# Mutating a minibinder against the universal stress protein UspA

Target, UspA from Youngiibacter (possibly one domain of the protein): MYKKILVATDGSDYSKRAFEVALEMAKRFQSELEILHVIQDYMKGESNVEVRITKEQVEAVSKEIMERTKGEADTGEISITTKTAFGYPASVIIEEANFGFDLVVMGTKGHGPWGGAIMGSVTQRVAGATVCPVLVVK

Starting binder, 71 residues: MRRVRRVRGPRGLEVEAIEEDGRRRAELGLTPDAEDVVEFRVDLERLRRDPALRASQALLFEVLQAAFPPR

The two are predicted to dock like this:
């Protein structure tokens, strides 16, 4: 039984489909749902650009991703929260999942027929490292 | 030497592009006494190479492309 579900999103069609599956599960299990969007923060790199932005503007940057993820879905009476965090996406998702979540739902990148079905690197790392179940949605 | 440029980013965001001592900084809508400022670092070349990463931060990528266009 899944009381609290974490959905990771990057605003892609893959993550939108993942949200739709998670929402359906939340309706059936009467779960709370958190949508997590991670903005990658690089501590070091030759191509680094330092970004300075207000907290309000961070929320605006993330708002589009959250709206795209939810789309026109009928959320009903499900308790849905959103969270924006900074860091390496897999690490942040793994850390968040360890604080009271029963399921992580994520999209897969997917590939064309000749590239095979390759999960994105973030999804692979999360699935390999979290202690709670991970549902990967194609 | 410090170079400062103001550019119009996507969705009406005003971006100040700063280059100093080989370092690059983008400031979004800040005043000298702005509060609640968040600072983080973006690997712009990684965003240029990685479509999945770029999609997860599309607005920021567009801002940084405007501030520091490719050569």
């Amino acid at each position: 039984m899944y009381k609290k579900i974490l959905v990771a999103t990057d605003g892609s069609d893959y993550s939108k489909r993942a949200f739709e599956v998670a929402l359906e599960m939340a309706k059936r299990f009467q779960s709370e749902l958190e949508i997590l969007h991670v903005i990658q923060d690089y501590m070091k790199g030759e191509s680094n650009v330092e970004v300075r932005i207000t907290k309000e503007q961070v929320e605006a940057v993330s708002k589009e991703i959250m709206e795209r993820t939810k789309g026109e879905a009928d959320t009903g009476e499900i308790s849905i929260t959103t969270k924006t965090a900074f860091g390496y996406p897999a690490s942040v998702i793994i850390e968040e999942a360890n604080f009271g979540f029963d399921l992580v739902v994520m999209g897969t990148k997917g590939h064309g027929p000749w590239g095979g079905a390759i999960m994105g690197s973030v999804t692979q790392r999360v699935a390999g490292a979290t202690v709670c179940p991970v549902l990967v949605v194609k | 030497m410090r170079r400062v440029r103001r550019v119009r980013g996507p969705r009406g965001l005003e971006v100040e592009a700063i280059e100093e001592d080989g370092r690059r900084r983008a400031e979004l809508g800040l005043t000298p006494d702005a509060e609640d400022v968040v600072e983080f670092r973006v690997d712009l070349e990684r965003l240029r190479r990685d479509p999945a990463l770029r999609a997860s931060q599309a607005l920021l990528f567009e801002v940084l492309q405007a501030a520091f266009p490719p050569r």

The site centred on an extended stretch of the target from Ser47 to Thr54, flanked by the segment from His37 to Met43, a helix carrying Gln57, Val61 and Glu64, and Phe86. Strands 3 and 4 of the binder ran along either side of that stretch and hydrogen-bonded to its backbone, while the binder's helices and loops reached the surrounding surface.

All structures and changes in binding described here were computed by a structure prediction model, and none was measured. Each variant was made from the best design up to that point, called the parent, and compared with it. Mutations always refer to the binder.

## Strands 3 and 4 and a nearby loop

A26R and E27D changed neighbouring positions in strand 3. The binder's Ala26 had paired its backbone with target Glu50 and Arg52, and its Glu27 had lain against that arginine in a salt bridge. The variant ranked far worse than the parent. It had no reliably modelled binding mode, so there were no new contacts to inspect. Arginine may have been too bulky at position 26, or aspartate too short to reach its partner, but the two effects could not be separated.

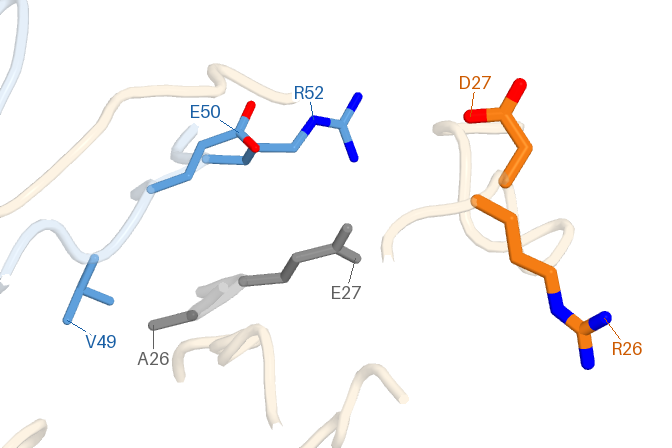
A26R and E27D overlaid on the parent's pose near target Val49, Glu50 and Arg52, with old side chains in gray, new ones in orange and target residues in blue. Each close-up shows one of several predicted models, with close polar atoms joined by dashes; only those that persist from model to model count as bonds in the text.

V38T altered a strand 4 valine that shared backbone hydrogen bonding with target Ile53 and rested on target Val58 and Phe86. Predicted affinity rose, and this variant became the parent. The threonine kept the Ile53 and Phe86 contacts but no longer packed against Val58. Threonine has the branched shape that suits a strand, and its hydroxyl may have been more comfortable at a partly exposed position, although no new contact accounted for the gain.

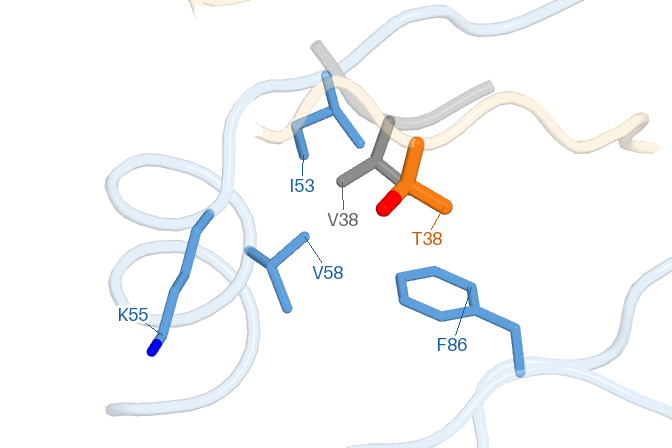
V38T with target Ile53, Lys55, Val58 and Phe86.

E39P and V42A both fell in strand 4, where the binder's Glu39 had leaned on target Arg52 and its Val42 had bonded to the backbone of target Val49. Predicted affinity was much lower, and the model could not place the binder with confidence. Proline lacks a backbone NH and tends to disrupt strands, while alanine favors them less than valine does. Either could have undermined the pairing.

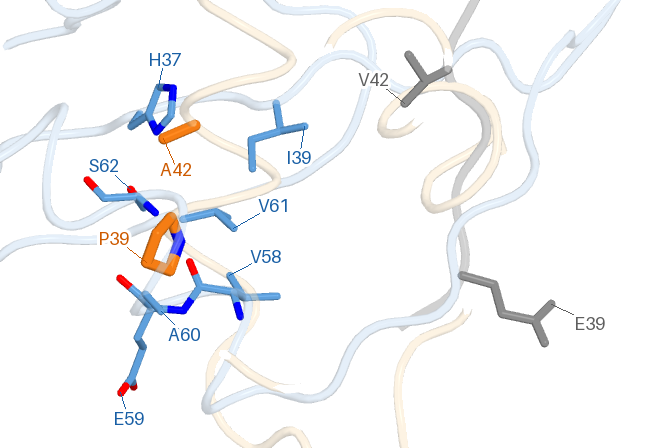
E39P and V42A overlaid on the parent's pose, with target His37, Ile39 and Val58 through Ser62.

R25K was combined with A58G. In strand 3, the binder's Arg25 had lain across target Glu50 and Arg52, whereas its loop residue Ala58 had only grazed target Arg68. This variant scored far above the parent and replaced it. The lysine touched Glu50 alone, and the glycine sat loosely near target His37, Val61 and Ile65. On either side of the glycine, binder Gln57 regained a hydrogen bond to the backbone of target Gln40, and binder Leu59 gained a backbone bond with target Val61. Glycine's flexibility may have let the loop settle, and lysine may have eased repulsion from target Arg52, but neither mutation was tested alone.

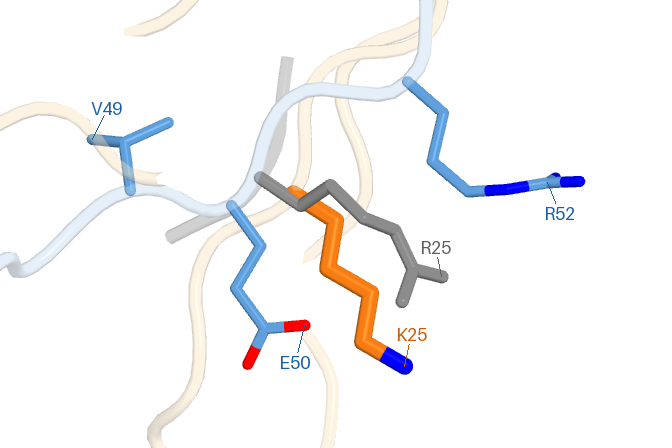
R25K with target Val49, Glu50 and Arg52.

## Contacts along the target's strand and helix

L13E put a charge in strand 2, where the leucine had brushed Gln57, Ala60 and Val61 of the target's helix. Predicted affinity fell. The glutamate retained only a faint contact with Gln57. A carboxylate was probably a poor match for the nonpolar alanine and valine, even at the fringe of the site.

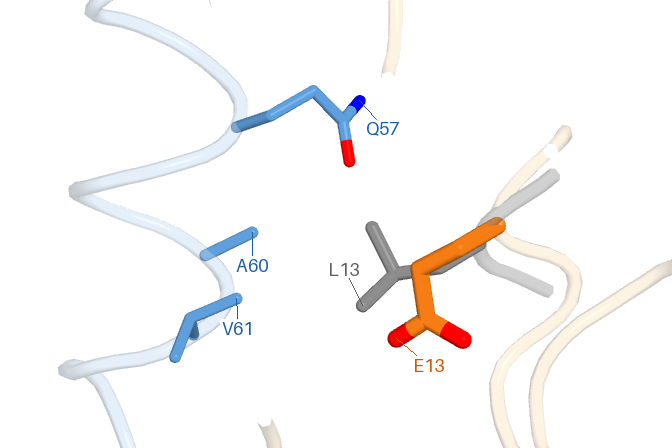
L13E with target Gln57, Ala60 and Val61.

E39M removed a strand 4 charge that had lain on target Arg52 but also close to the like charge of target Glu50. The variant ranked about level with the parent, which was retained. Methionine packed against both target residues, while binder Lys25 lost its contact with Glu50. Relief from repulsion may have been offset by weaker attraction to the arginine, and the position did not appear to need a charge.

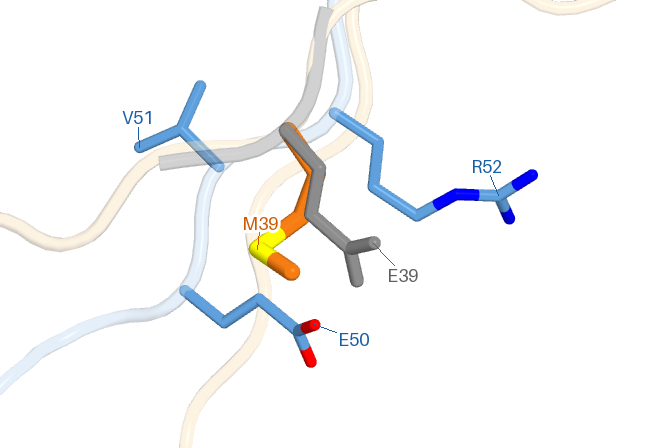
E39M with target Glu50, Val51 and Arg52.

T38P and F40L were made together in strand 4. The binder's Thr38 had paired with the backbone of target Ile53 and touched Phe86, and its Phe40 had nestled among target Ile39, Asp41, Val51, Ile53 and Phe86. The pair scored below the parent. Proline still touched Phe86 but lost the backbone bond, and the link from binder Asp36 to target Lys55 also disappeared. Leucine kept the backbone pairing with target Val51 but no longer reached Ile39 or Ile53. A frayed strand and a less well filled pocket were both plausible causes.

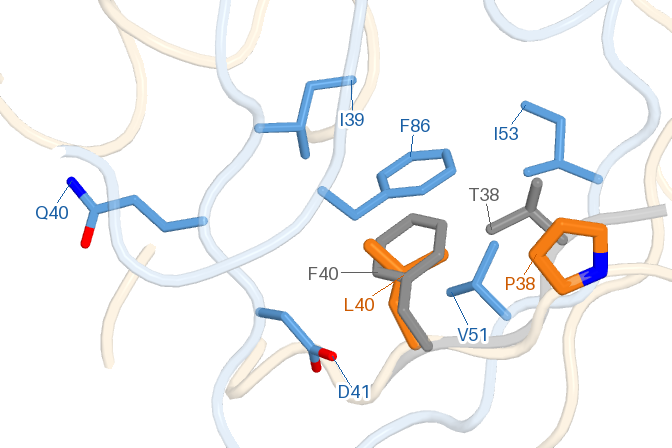
T38P and F40L with target Ile39, Gln40, Asp41, Val51, Ile53 and Phe86.

R11E reversed the charge of a loop residue that formed a salt bridge with target Glu64. It came with L28S, at a strand 3 leucine that bonded to the backbone of target Arg52 and Thr54 and packed against Ile53 and Gln57. Predicted affinity was lower. The new glutamate merely skimmed target Ala60. Serine kept the Arg52 and Ile53 contacts and hydrogen-bonded to Gln57, but the Thr54 bond was gone. That new polar contact apparently could not make up for the lost salt bridge, the looser pairing or both.

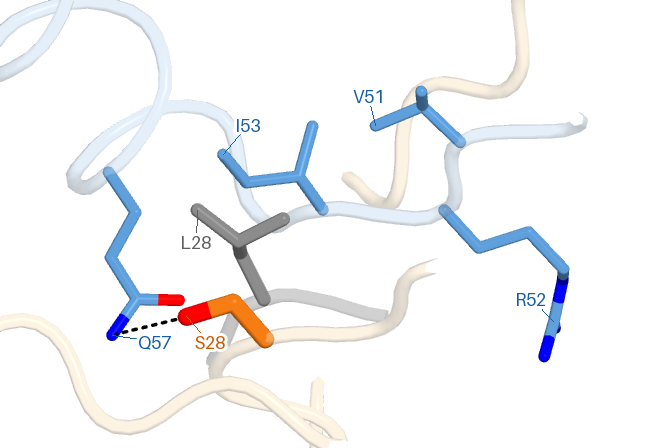
L28S with target Val51, Arg52, Ile53 and Gln57.

## Helix 1 and strand 3

L44N replaced a helix 1 leucine that rested on target Val49. Predicted affinity dropped sharply, leaving no dependable model of the complex. Asparagine is similar in size but polar, so the result suggested that hydrophobic character mattered here, whether for covering the valine or for holding the binder's own fold together.

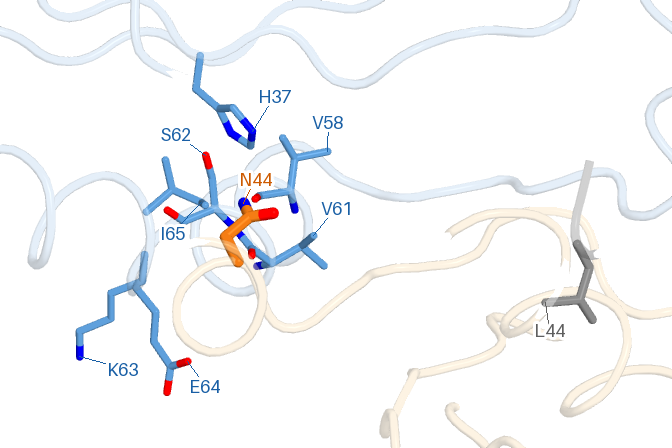
L44N overlaid on the parent's pose, with target His37, Val58 and Val61 through Ile65.

R24L and A26W returned to strand 3. The binder's Arg24 had packed against target Val49 and paired with the backbone of Glu50, while its Ala26 had bonded to target Glu50 and Arg52. The variant ranked much worse. These backbone bonds survived and tryptophan reached target Val51, but the leucine did not touch Val49, and binder Leu28 lost its bond to target Thr54. Both variants with a large residue at position 26 had now fared badly, consistent with limited room, although each carried a second mutation.

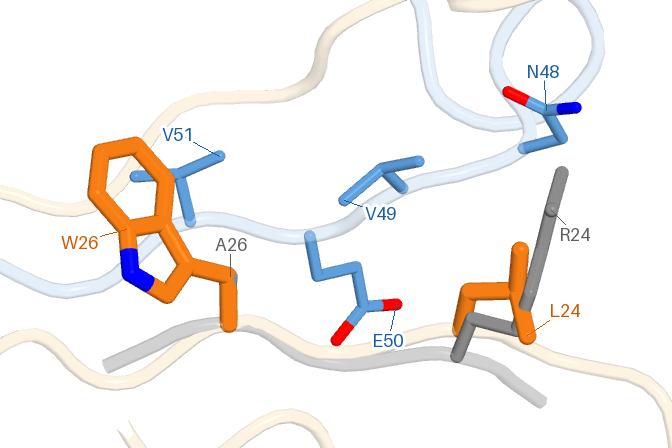
R24L and A26W with target Asn48, Val49, Glu50 and Val51.

L28F enlarged the leucine that lay on target Ile53 and Gln57 and paired with the backbone of Arg52 and Thr54. Predicted affinity declined. The ring packed against target Val51 and Ile53, and the backbone bonded to Arg52 and Gln57, but no longer to Thr54. Since the serine variant had also lost that bond, leucine may have been the size that best seated this end of the strand.

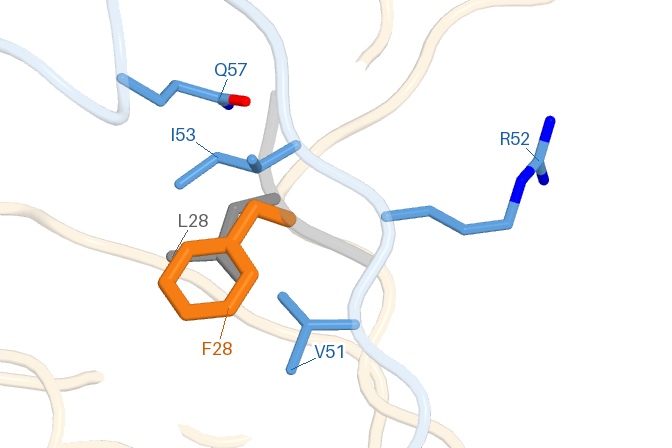
L28F with target Val51, Arg52, Ile53 and Gln57.

## The flanking loops and helices

Q57L changed a binder loop glutamine that touched target Gln40 and hydrogen-bonded to its backbone. It scored below the parent. The leucine lay against target Ile39 instead, and binder Leu60 picked up contacts with target Ile39 and Val61. A leucine side chain cannot form hydrogen bonds, and the added hydrophobic packing seemingly did not repay that loss.

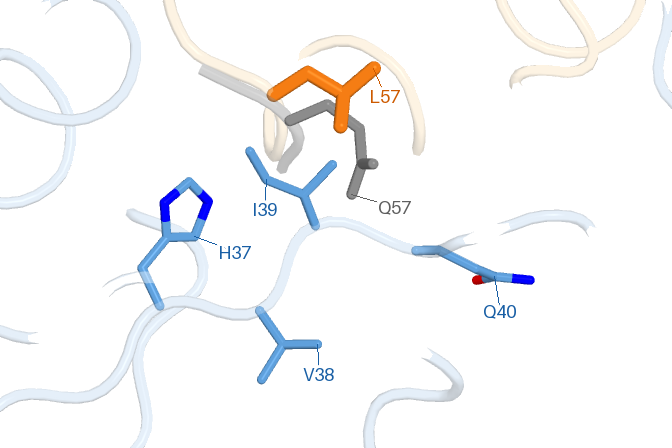
Q57L with target His37, Val38, Ile39 and Gln40.

E45P and L53A affected helices 1 and 2. The binder's Glu45 had no consistent contact with the target, and its Leu53 only just reached target Gln40 and Tyr42. Predicted affinity was essentially unchanged, so the parent stayed. Proline came lightly against target Ser47, and alanine remained near Tyr42. Neither original side chain seemed to contribute much, and proline is often tolerated near the start of a helix.

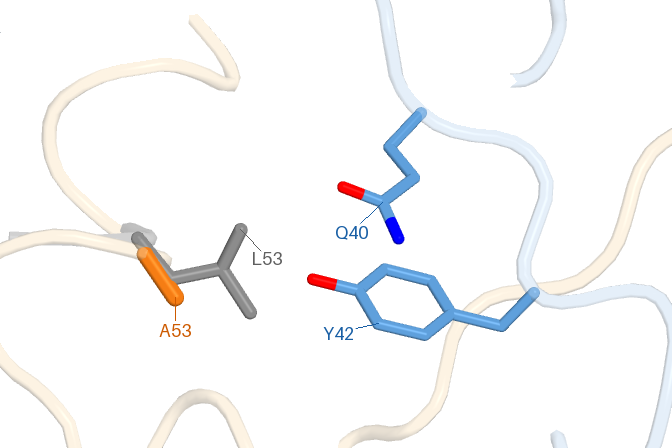
L53A with target Gln40 and Tyr42.

G29S was paired with L59M. The binder's Gly29, in the loop after strand 3, had grazed target Thr54 and Gln57, and its Leu59 in helix 3 had held target Val61 through both packing and a backbone bond. This variant scored far below the parent. Methionine preserved both interactions, and serine stayed loosely near Gln57, but the adjacent binder Leu28 lost its Thr54 bond and its packing on Gln57. Serine may have restricted a turn that needed glycine, though a cost from methionine could not be excluded.

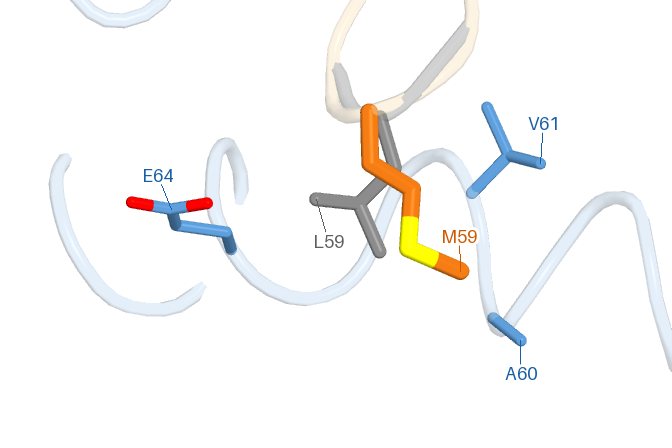
L59M with target Ala60, Val61 and Glu64.

R23A removed a strand 3 side chain that had only a slight contact with target Glu50, and V42L enlarged the strand 4 residue paired with target Val49. The variant ranked worse. Alanine made no lasting contact. Leucine kept the pairing and reached target Val51, while binder Phe40 lost touch with target Ile53. The extra bulk may have nudged Phe40 aside, or the missing positive charge near Glu50 may have mattered.

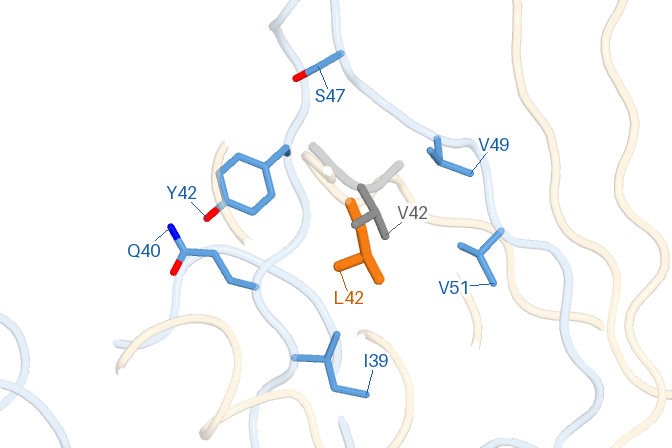
V42L with target Ile39, Gln40, Tyr42, Ser47, Val49 and Val51.

L59P acted alone on the helix 3 leucine that packed against target Val61 and bonded to its backbone. Predicted affinity fell. Proline touched target Val61 and Glu64, but the backbone bond vanished, as did the bond from binder Gln57 to target Gln40. Proline's missing NH and rigid ring probably disturbed the way this segment met the target.

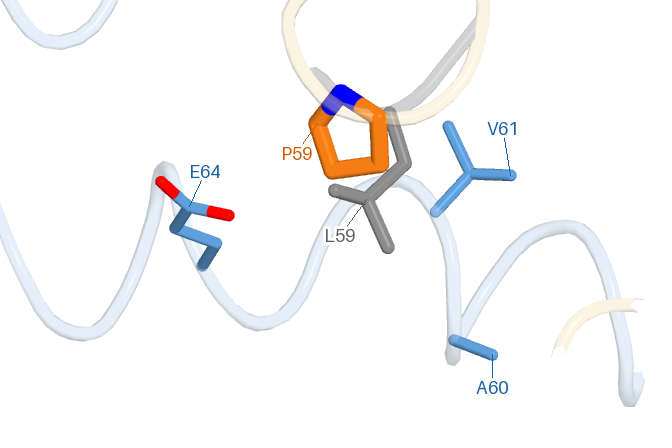
L59P with target Ala60, Val61 and Glu64.

L53R and L64Y replaced lightly engaged leucines, the first near target Gln40 and Tyr42 and the second near target Val49 and Val51. Predicted affinity was lower than the parent's. Arginine hydrogen-bonded to Gln40, and tyrosine made only a glancing contact with Val51. Meanwhile, binder Gln57 lost its bond to Gln40, and binder Arg11 lost its salt bridge with target Glu64. The arginine may have displaced the glutamine, or the larger tyrosine may have shifted helix 3.

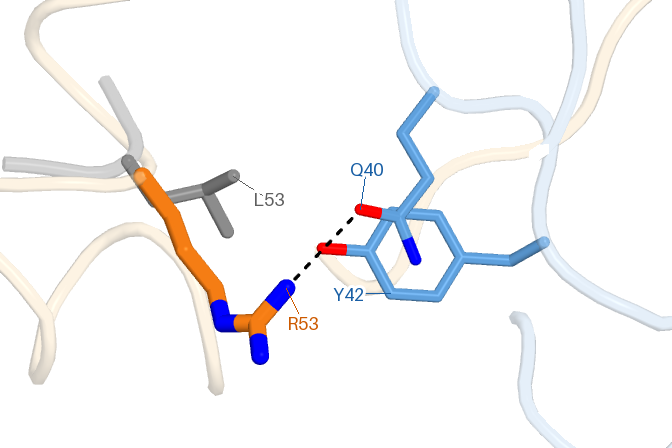
L53R with target Gln40 and Tyr42.

## The interface as a whole

The best design carried R25K, V38T and A58G. It ranked far better than the starting binder, and its interface was predicted with confidence.

Its sequence: MRRVRRVRGPRGLEVEAIEEDGRRKAELGLTPDAEDVTEFRVDLERLRRDPALRASQGLLFEVLQAAFPPR

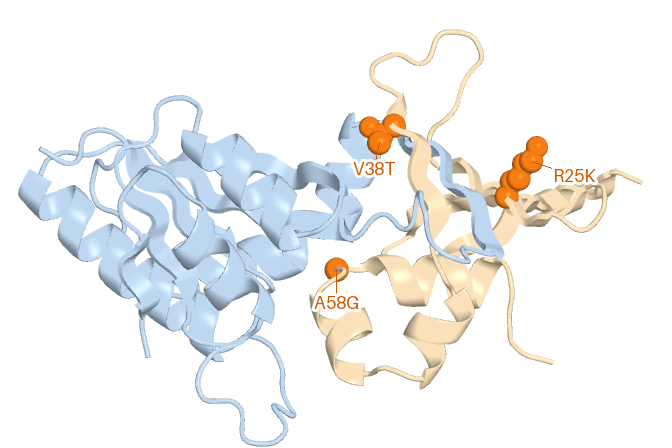
The final complex, with the target in pale blue, the binder in pale orange and side chains that differ from the start as orange spheres.

The predictions favored a binder that paired strands 3 and 4 with the target's backbone from Val49 to Thr54. In the binder, this went with a small residue at 26, leucine at 28, glycine at 29, threonine at 38, an aromatic ring at 40 and valine at 42, though several of these were only changed in pairs. Single mutations supported hydrophobic side chains at binder position 44, against target Val49, and at 13, beside the target's helix.

Around that core, the predictions favored glutamine at binder position 57 to bond with target Gln40, and a free backbone NH at 59 beside target Val61. Lysine at 25 and glycine at 58 were favored together. The best design also kept salt bridges from binder Arg11 to target Glu64 and from binder Glu27 to target Arg52, while methionine at 39, proline at 45 and alanine at 53 were tolerated. The predictions argued against proline in strand 4, added bulk along the paired strands, polar replacements for these leucines, and extra packing gained at the expense of hydrogen bonds to the target's backbone.